# Fitting an antibody to the helices and loops of ribosomal protein bS6c

This site on the small ribosomal subunit protein bS6c, from Gracilaria tenuistipitata var. liui, poses a problem of mixed chemistry. Its helices place hydrophobic side chains beside charged ones, and the adjoining loops are rich in polar groups. A binder has to cover the greasy surface while compensating any polar group it takes out of water.

Target sequence: MNLNKYETIYILQPNITESENLILINEYKALIKKYGGNNIVVQHKGRRHLNYNIKSYYDGIYVQINYTASSNLVRILEKAMRLSQHVIRYMTIKNCHMNDIKI

Starting antibody Fv: VH: QVQLVQSGAEVKKPGSSVKVSCKASGYIFDDYTISWVRQAPGQGLEYLGIIAPLFGIANYNEKFKGRVTITADKSTSTAYMELSSLRSEDTAVYYCARSYGFIITSPSGFDVWGQGTMVTVSS VL: DVVMTQSPLSLPVTLGQPASISCRSSQSLLAANGNTYLYWFQQRPGQSPRRLIYKVSNRDSGVPDRFSGSGSGTDFTLKISRVEAEDVGVYYCMQSLRLPHTFGQGTKLEIK

Co-folded model of the target and the binder:
Amino acid sequence: MNLNKYETIYILQPNITESENLILINEYKALIKKYGGNNIVVQHKGRRHLNYNIKSYYDGIYVQINYTASSNLVRILEKAMRLSQHVIRYMTIKNCHMNDIKI
Amino acid sequence: QVQLVQSGAEVKKPGSSVKVSCKASGYIFDDYTISWVRQAPGQGLEYLGIIAPLFGIANYNEKFKGRVTITADKSTSTAYMELSSLRSEDTAVYYCARSYGFIITSPSGFDVWGQGTMVTVSS
Amino acid sequence: DVVMTQSPLSLPVTLGQPASISCRSSQSLLAANGNTYLYWFQQRPGQSPRRLIYKVSNRDSGVPDRFSGSGSGTDFTLKISRVEAEDVGVYYCMQSLRLPHTFGQGTKLEIK
């Protein structure tokens, strides 16, 4: 199966402790490595909350993971996020910009 | 039939270590976490820690100050709990319990329990 | 740690009468995803704990319908509508929202 670049953004409940967040991040990185993923970059986007002029925002702590993986790995990672008591929402996009540039 | 079968009772001296086993059967071992809980005589339940056998990732209750180690052997569907530097107050029944979810950061429901292992620490 | 406080600690009940056990947590067990991570366990004399109720009010398979759970936030209740002889034992509430997971002190139910 081909590996692709993915970006997953997930939102944590705002009262998550620093210790709980660290456990979660380390487990997701281990999961990605276990299933053949690589090029893992984690970015903490900080706390965000509802803006009355912008729909679809949730109050929470936003984290972004960029990684290279199979589609099967993405499914497993999203299942782990779905099972978590601390993850409110998640969304994964496939980063195909280099593959879409052809003449 | 799902079951967790634990190793037999142990008598230990203060300062030694004990390792209790928990053998799982009747379900997919890698789909569940295993947690350890103890109960001192006449007392309530106390959480020790958890392992996800799929990854071998564990987390521990800090009250045990690094004395507890939890491991799993996927090939035998068995989890282990080792408690070191034993004290008389560590005398308790030790239970394993499973929870649905292949990661330690999923909620722990403890839907199936082992029969318990009595560990007695005396001089 | 989340402190779980049960009341009463000893509960003598006449056979066939109702029983009620209270559990209070030191912080809300409601997660932002809408789930409340409160569980009830029964431990009969000489046995391992058995789960009765998960996520406040959901009975496990094989648990008699005379057992019910309710509550929200920090205040929870386990009720037995008609106590039977087999219900003798110790009942524990537990939270699994936070690590470490913590239990109440237990409520010993006896037939008087």

All structures and binding outcomes here are computed predictions, and none has been measured experimentally. Each mutant is made from the best design so far, the template, and compared with it. Numbering runs sequentially along each chain. Antibody residues are labelled heavy-chain or light-chain, and unlabelled residues belong to the target.

## Heavy-chain N59I and I103R

The heavy-chain edits are N to I at position 59 in CDR-H2, which grazes I23, and I to R at position 103 in CDR-H3, which rests against E27 and A80. We'd expect this mutant to bind far more weakly than the template. Both positions keep their neighbours, so arginine may be carrying its charge into a partly hydrophobic spot, though either edit could be responsible.

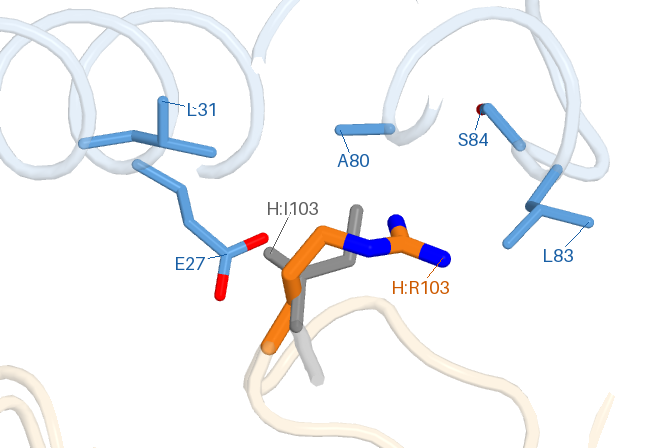
Heavy-chain I103R, with the old side chain gray, the new one orange, and target residues including E27, L31 and A80 blue. Only one of the repeated predictions is pictured each time, with dashes for its possible hydrogen bonds; the text goes by what most predictions agree on, which may be fewer bonds.

## Light-chain R98G

R to G at light-chain position 98 replaces a CDR-L3 arginine that forms a salt bridge with E20 and a hydrogen bond to the N15 backbone. Predicted recognition is poorer than the template's. Glycine hardly reaches E20, and new backbone bonds from its neighbours apparently cannot make up the loss.

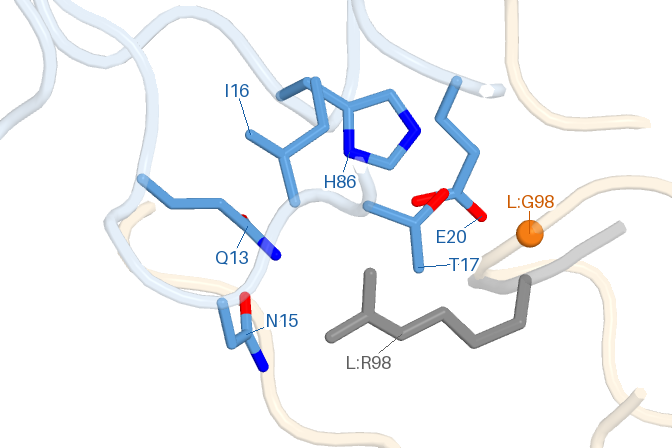
Light-chain R98G with target N15 and E20.

## Heavy-chain I103L

I to L at heavy-chain position 103 reshapes the side chain lying against E27 and A80. This mutant is modelled as a hit comparable to the template. Leucine keeps both contacts and adds Y28, suggesting some latitude in shape here.

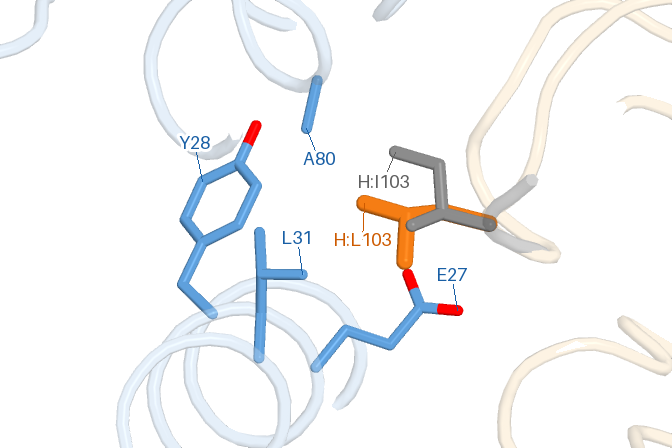
Heavy-chain I103L with target E27, Y28 and A80.

## Heavy-chain T105Y and P107L

T to Y at position 105 accompanies P to L at position 107, both heavy-chain. The threonine touches I23 and L24 and hydrogen-bonds to E27 through side chain and backbone, while the proline leans on Q85. The edits sharply decrease predicted affinity. Tyrosine reaches E20, Q85 and H86 but gives up both E27 bonds, and leucine leaves Q85; either loss could matter.

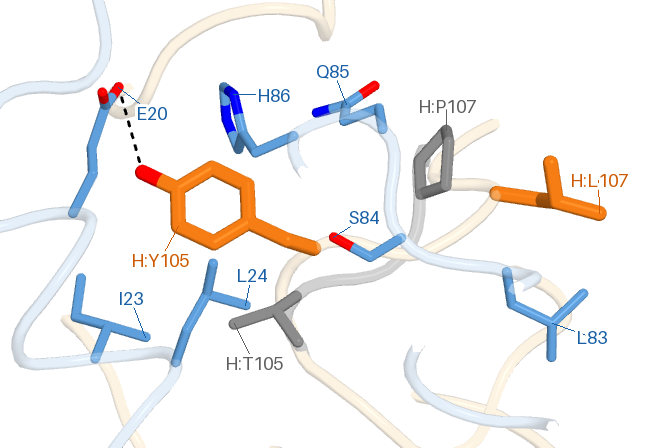
Heavy-chain T105Y and P107L with target E20, L24, Q85 and H86.

## Heavy-chain Y100N and F102L, light-chain A32S

The heavy-chain edits are Y to N at position 100, which skims K79 and L83, and F to L at position 102, nestled against I76, K79, A80 and L83. With them comes A to S at light-chain position 32, which contacts Q13 and I88 from CDR-L1. We'd expect much weaker binding than the template's. Serine keeps both neighbours, asparagine grazes L83, and leucine retains only K79. Losing the aromatic rings is a plausible cause.

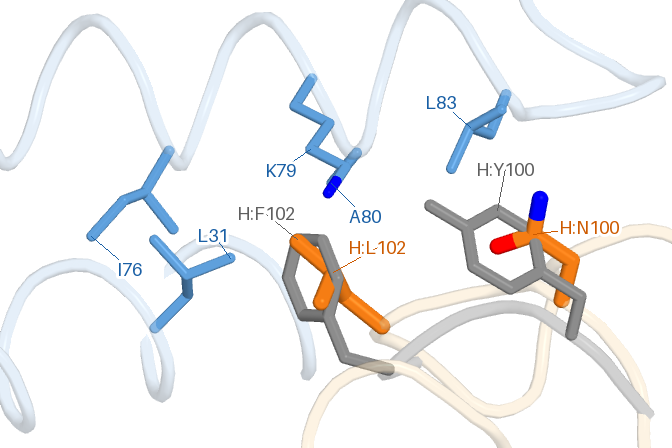
Heavy-chain F102L and Y100N with target I76, K79 and L83.

## Heavy-chain L54N, I103V and T105Y

These heavy-chain edits are L to N at position 54, loosely touching K34 and Y35; I to V at position 103, against E27 and A80; and T to Y at position 105, bonded to E27. Modelled recognition is poorer than the template's. Asparagine hydrogen-bonds to K34 and Y35, but valine loses A80 and tyrosine again forfeits the E27 bonds, which may outweigh that gain.

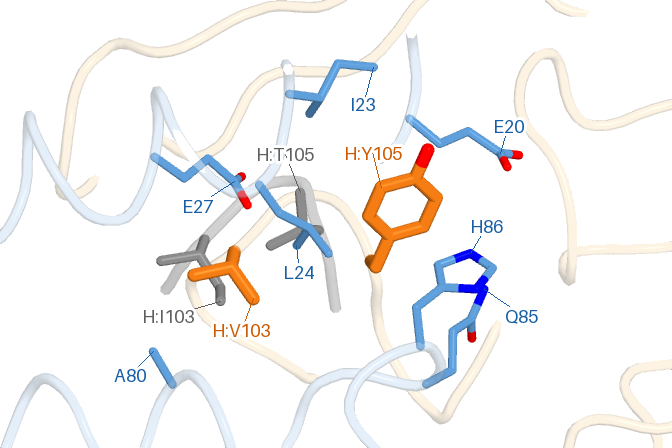
Heavy-chain T105Y and I103V with target E27, A80 and H86.

## Heavy-chain T105H, light-chain A31S

T to H at heavy-chain position 105 changes the same E27 partner, while A to S at light-chain position 31 changes a residue just brushing Q13 and Q85. The predicted hit is comparable to the template. Serine bonds to the Q85 backbone, and histidine to H86 and the E20 backbone. Histidine also keeps the backbone bond to E27, perhaps explaining why it is tolerated.

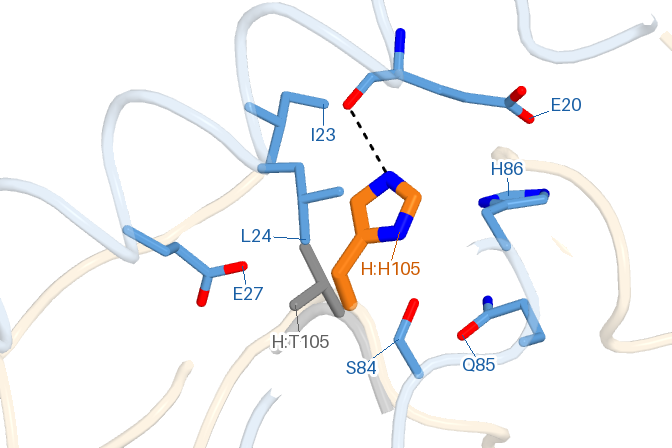
Heavy-chain T105H with target E20, E27 and H86.

## Heavy-chain I103A and T105M

I to A at position 103 and T to M at position 105 alter two heavy-chain contacts with E27. They leave computed affinity about unchanged. Alanine gives up most of its packing, but methionine may compensate by spreading over E20, I23, L24 and H86 with the backbone bond to E27 intact.

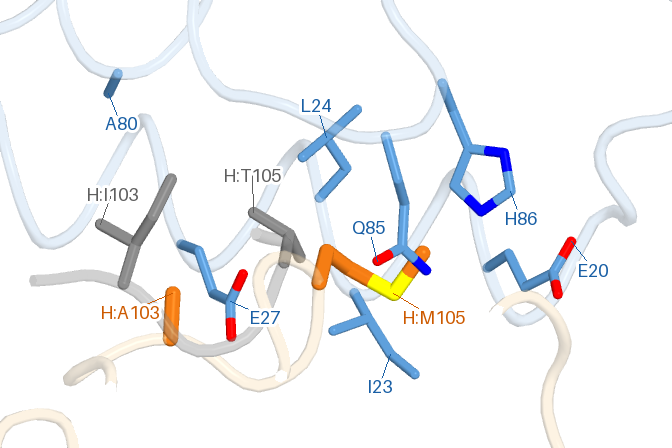
Heavy-chain T105M and I103A with target I23, L24, E27 and A80.

## Light-chain S96H and R98L

The light-chain edits are S to H at position 96, whose backbone bonds to Q85, and R to L at position 98, the partner of N15 and E20. We'd expect weaker binding than the template's. Histidine only skirts Q85, and leucine touches E20 without pairing its charge, so lost polar bonds are the likely cost.

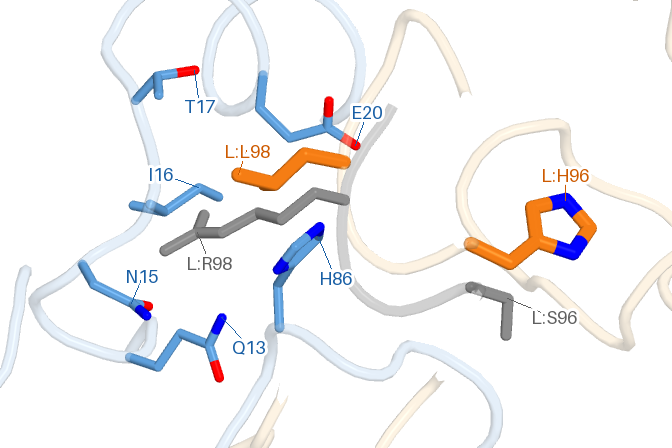
Light-chain R98L and S96H with target N15, E20 and H86.

## Light-chain A31S

A to S at light-chain position 31, on the fringe of Q13 and Q85, now comes alone. Predicted recognition improves slightly, and this mutant becomes the template. The new hydroxyl bonds to the Q85 backbone, probably a useful gain for little added bulk.

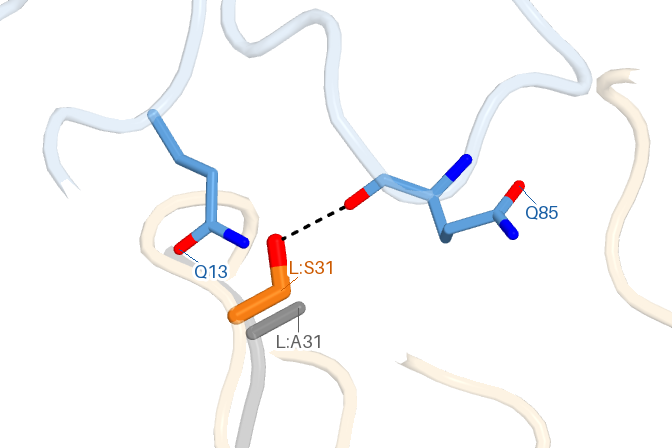
Light-chain A31S with target Q13 and Q85.

## Light-chain A32Y, N33I and S96H

These light-chain edits are A to Y at position 32, against Q13 and I88; N to I at position 33, lightly touching the Q85 loop; and S to H at position 96, bonded to Q85. The mutant is a weaker predicted hit than the template. Tyrosine adds P14 and isoleucine meets Q85, but light-chain positions 31 and 96 lose their bonds to Q85. The extra bulk may unsettle that polar fit.

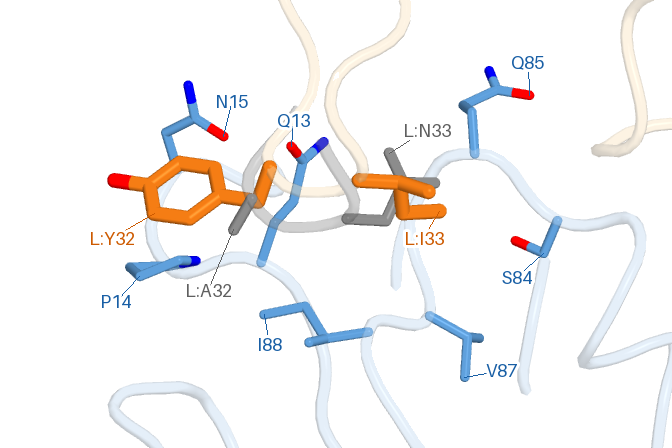
Light-chain A32Y and N33I with target P14, Q85 and I88.

## Heavy-chain T105L, light-chain R98E

T to L at heavy-chain position 105 and R to E at light-chain position 98 replace partners of E27 and E20, respectively. Together they decrease modelled affinity. Leucine keeps the helix packing and the backbone bond to E27, though it lacks the hydroxyl. Glutamate puts a negative charge beside E20, making repulsion a likely contributor.

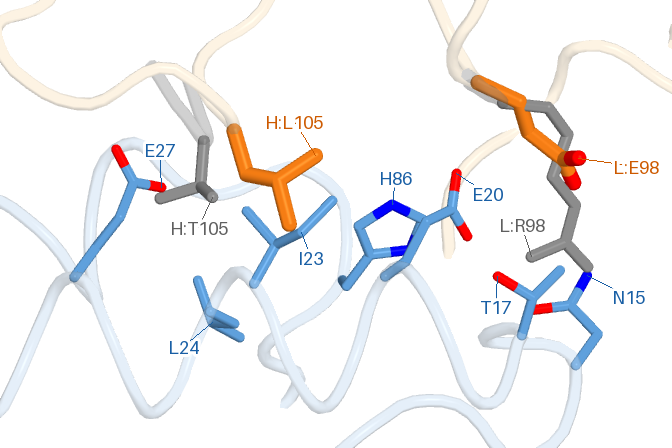
Heavy-chain T105L and light-chain R98E with target E20 and E27.

## Heavy-chain I104Y, light-chain A32D

I to Y at heavy-chain position 104, which lies on I23 and E27, joins A to D at light-chain position 32, beside Q13 and I88. We'd expect far weaker binding than the template's. The mutant cannot be placed reliably on the target, so there are no contacts to explain the result.

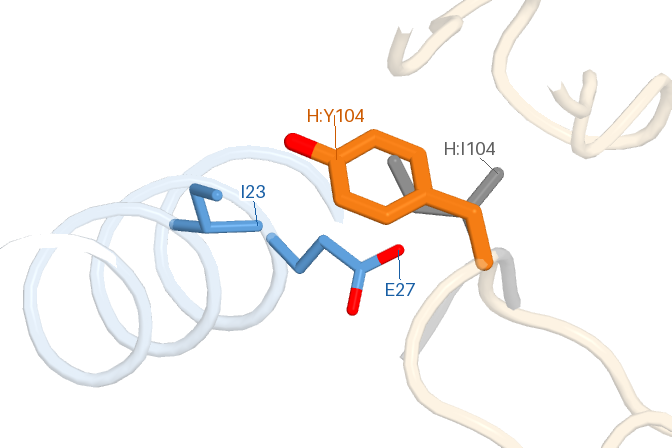
Heavy-chain I104Y with target I23 and E27.

## Heavy-chain F102L, light-chain R98G

F to L at heavy-chain position 102 replaces a ring touching L31, I76, K79, A80 and L83, and R to G at light-chain position 98 replaces the E20 partner. Computed recognition is far poorer than the template's. Leucine merely brushes I76, and glycine E20. The glycine edit alone costs less on the earlier template, hinting that the ring matters too.

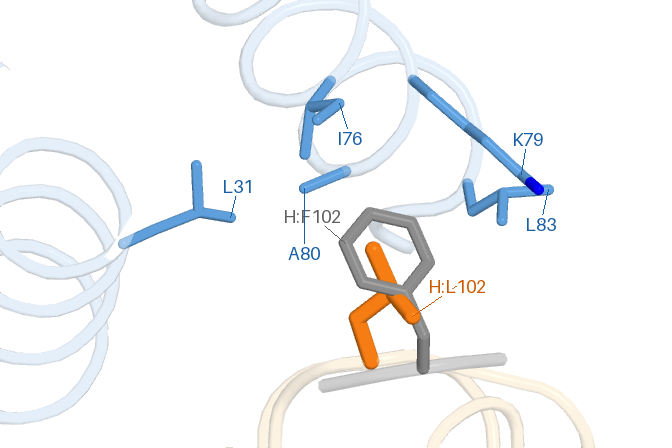
Heavy-chain F102L with target L31, I76 and L83.

## Heavy-chain I103M

I to M at heavy-chain position 103 swaps the branched residue against E27 and A80 for a flexible one. The modelled hit is on par with the template. Like leucine, methionine adds Y28 without evident benefit.

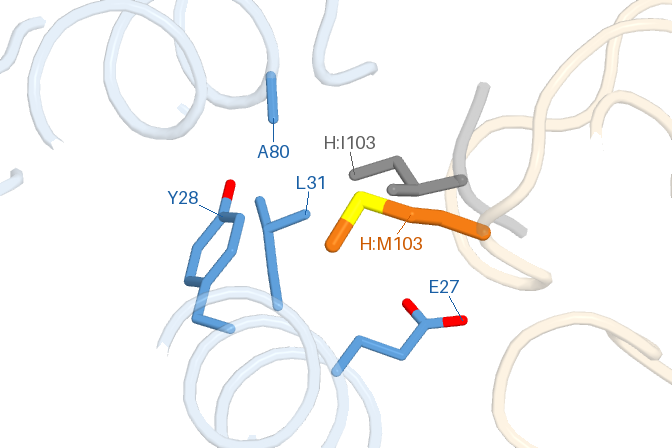
Heavy-chain I103M with target E27, Y28 and A80.

## Heavy-chain I103M, light-chain Y37E

I to M at heavy-chain position 103, against E27 and A80, returns with Y to E at light-chain position 37, a CDR-L1 residue resting on Q85. The pair increases predicted affinity and is carried into the template. Glutamate adds a hydrogen bond to Q85, and methionine touches E27 and Y28. Heavy-chain T105 gains a backbone bond to H86, while heavy-chain F102 keeps only L31. Since methionine alone is neutral, glutamate probably drives the gain, possibly with its help.

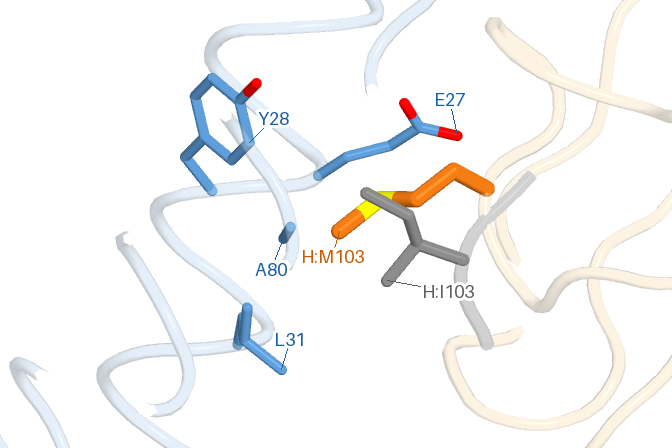
Heavy-chain I103M with target E27, Y28 and L31.

## Heavy-chain A52S and F102Y, light-chain N35K

A to S at heavy-chain position 52 and N to K at light-chain position 35 alter residues without persistent target contacts, while F to Y at heavy-chain position 102 alters the ring on L31. We'd expect slightly stronger binding, and this mutant becomes the template. Tyrosine stays on L31 and the other two still form no lasting contact, leaving the gain unexplained.

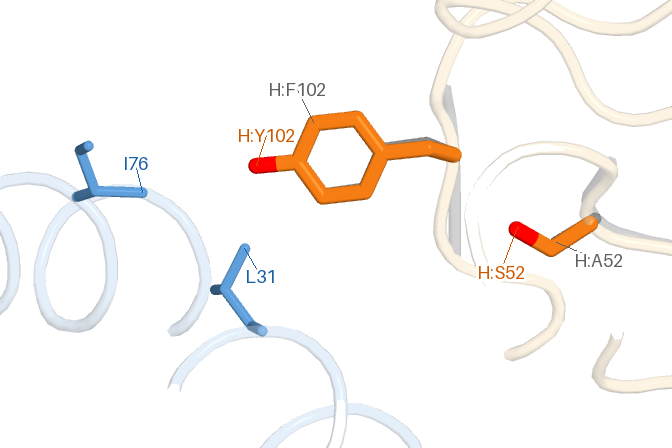
Heavy-chain F102Y and A52S with target L31 and I76.

## Heavy-chain M103H and T105K, light-chain L97K

The heavy-chain edits are M to H at position 103, against E27 and Y28, and T to K at position 105, bonded to E27 and H86. They come with L to K at light-chain position 97, which touches Q85. Predicted recognition is far poorer than the template's. No trustworthy bound arrangement emerges, so the cost of burying lysines is only a guess at the cause.

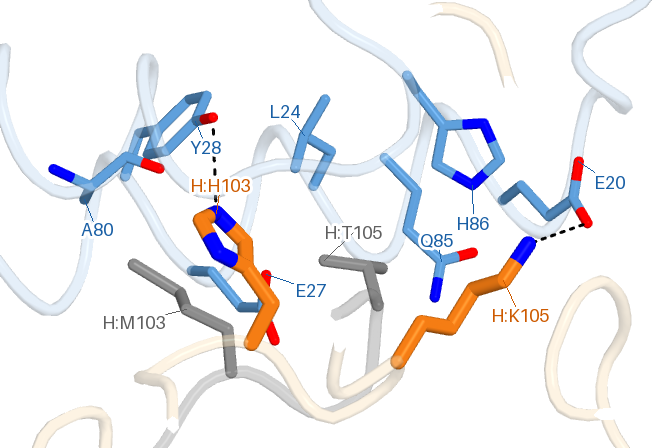
Heavy-chain T105K and M103H with target L24, E27, Y28 and H86.

## What this target wants

The best design combines heavy-chain S52, Y102 and M103 with light-chain S31, K35 and E37. It has a confidently modelled interface and is predicted to bind far better than the starting antibody.

Final sequence: VH: QVQLVQSGAEVKKPGSSVKVSCKASGYIFDDYTISWVRQAPGQGLEYLGIISPLFGIANYNEKFKGRVTITADKSTSTAYMELSSLRSEDTAVYYCARSYGYMITSPSGFDVWGQGTMVTVSS VL: DVVMTQSPLSLPVTLGQPASISCRSSQSLLSANGKTELYWFQQRPGQSPRRLIYKVSNRDSGVPDRFSGSGSGTDFTLKISRVEAEDVGVYYCMQSLRLPHTFGQGTKLEIK

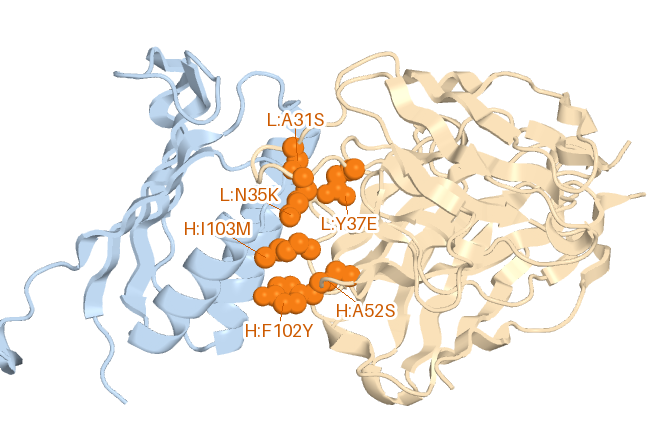
The final complex, with the target pale blue, the binder pale orange and the side chains changed from the start as orange spheres.

Along the helix from I23 to L31, the predictions favor an uncharged CDR-H3 surface. That means an aromatic ring at heavy-chain position 102, isoleucine, leucine or methionine at 103, and backbone bonds to E27 from 104 and 105. Isoleucine and threonine serve at those last two positions, with histidine or methionine tolerated at 105 in the combinations tried.

On the light-chain side they favor polar partners: arginine at position 98 for E20 and N15, and a small serine at 31 and glutamate at 37 around Q85.

They disfavor removing that arginine. On the less certain evidence of combined edits, they also disfavor leucine at heavy-chain position 102, positive charge at 103 or 105, tyrosine at 104 or 105, and bulkier residues at light-chain positions 32 and 96.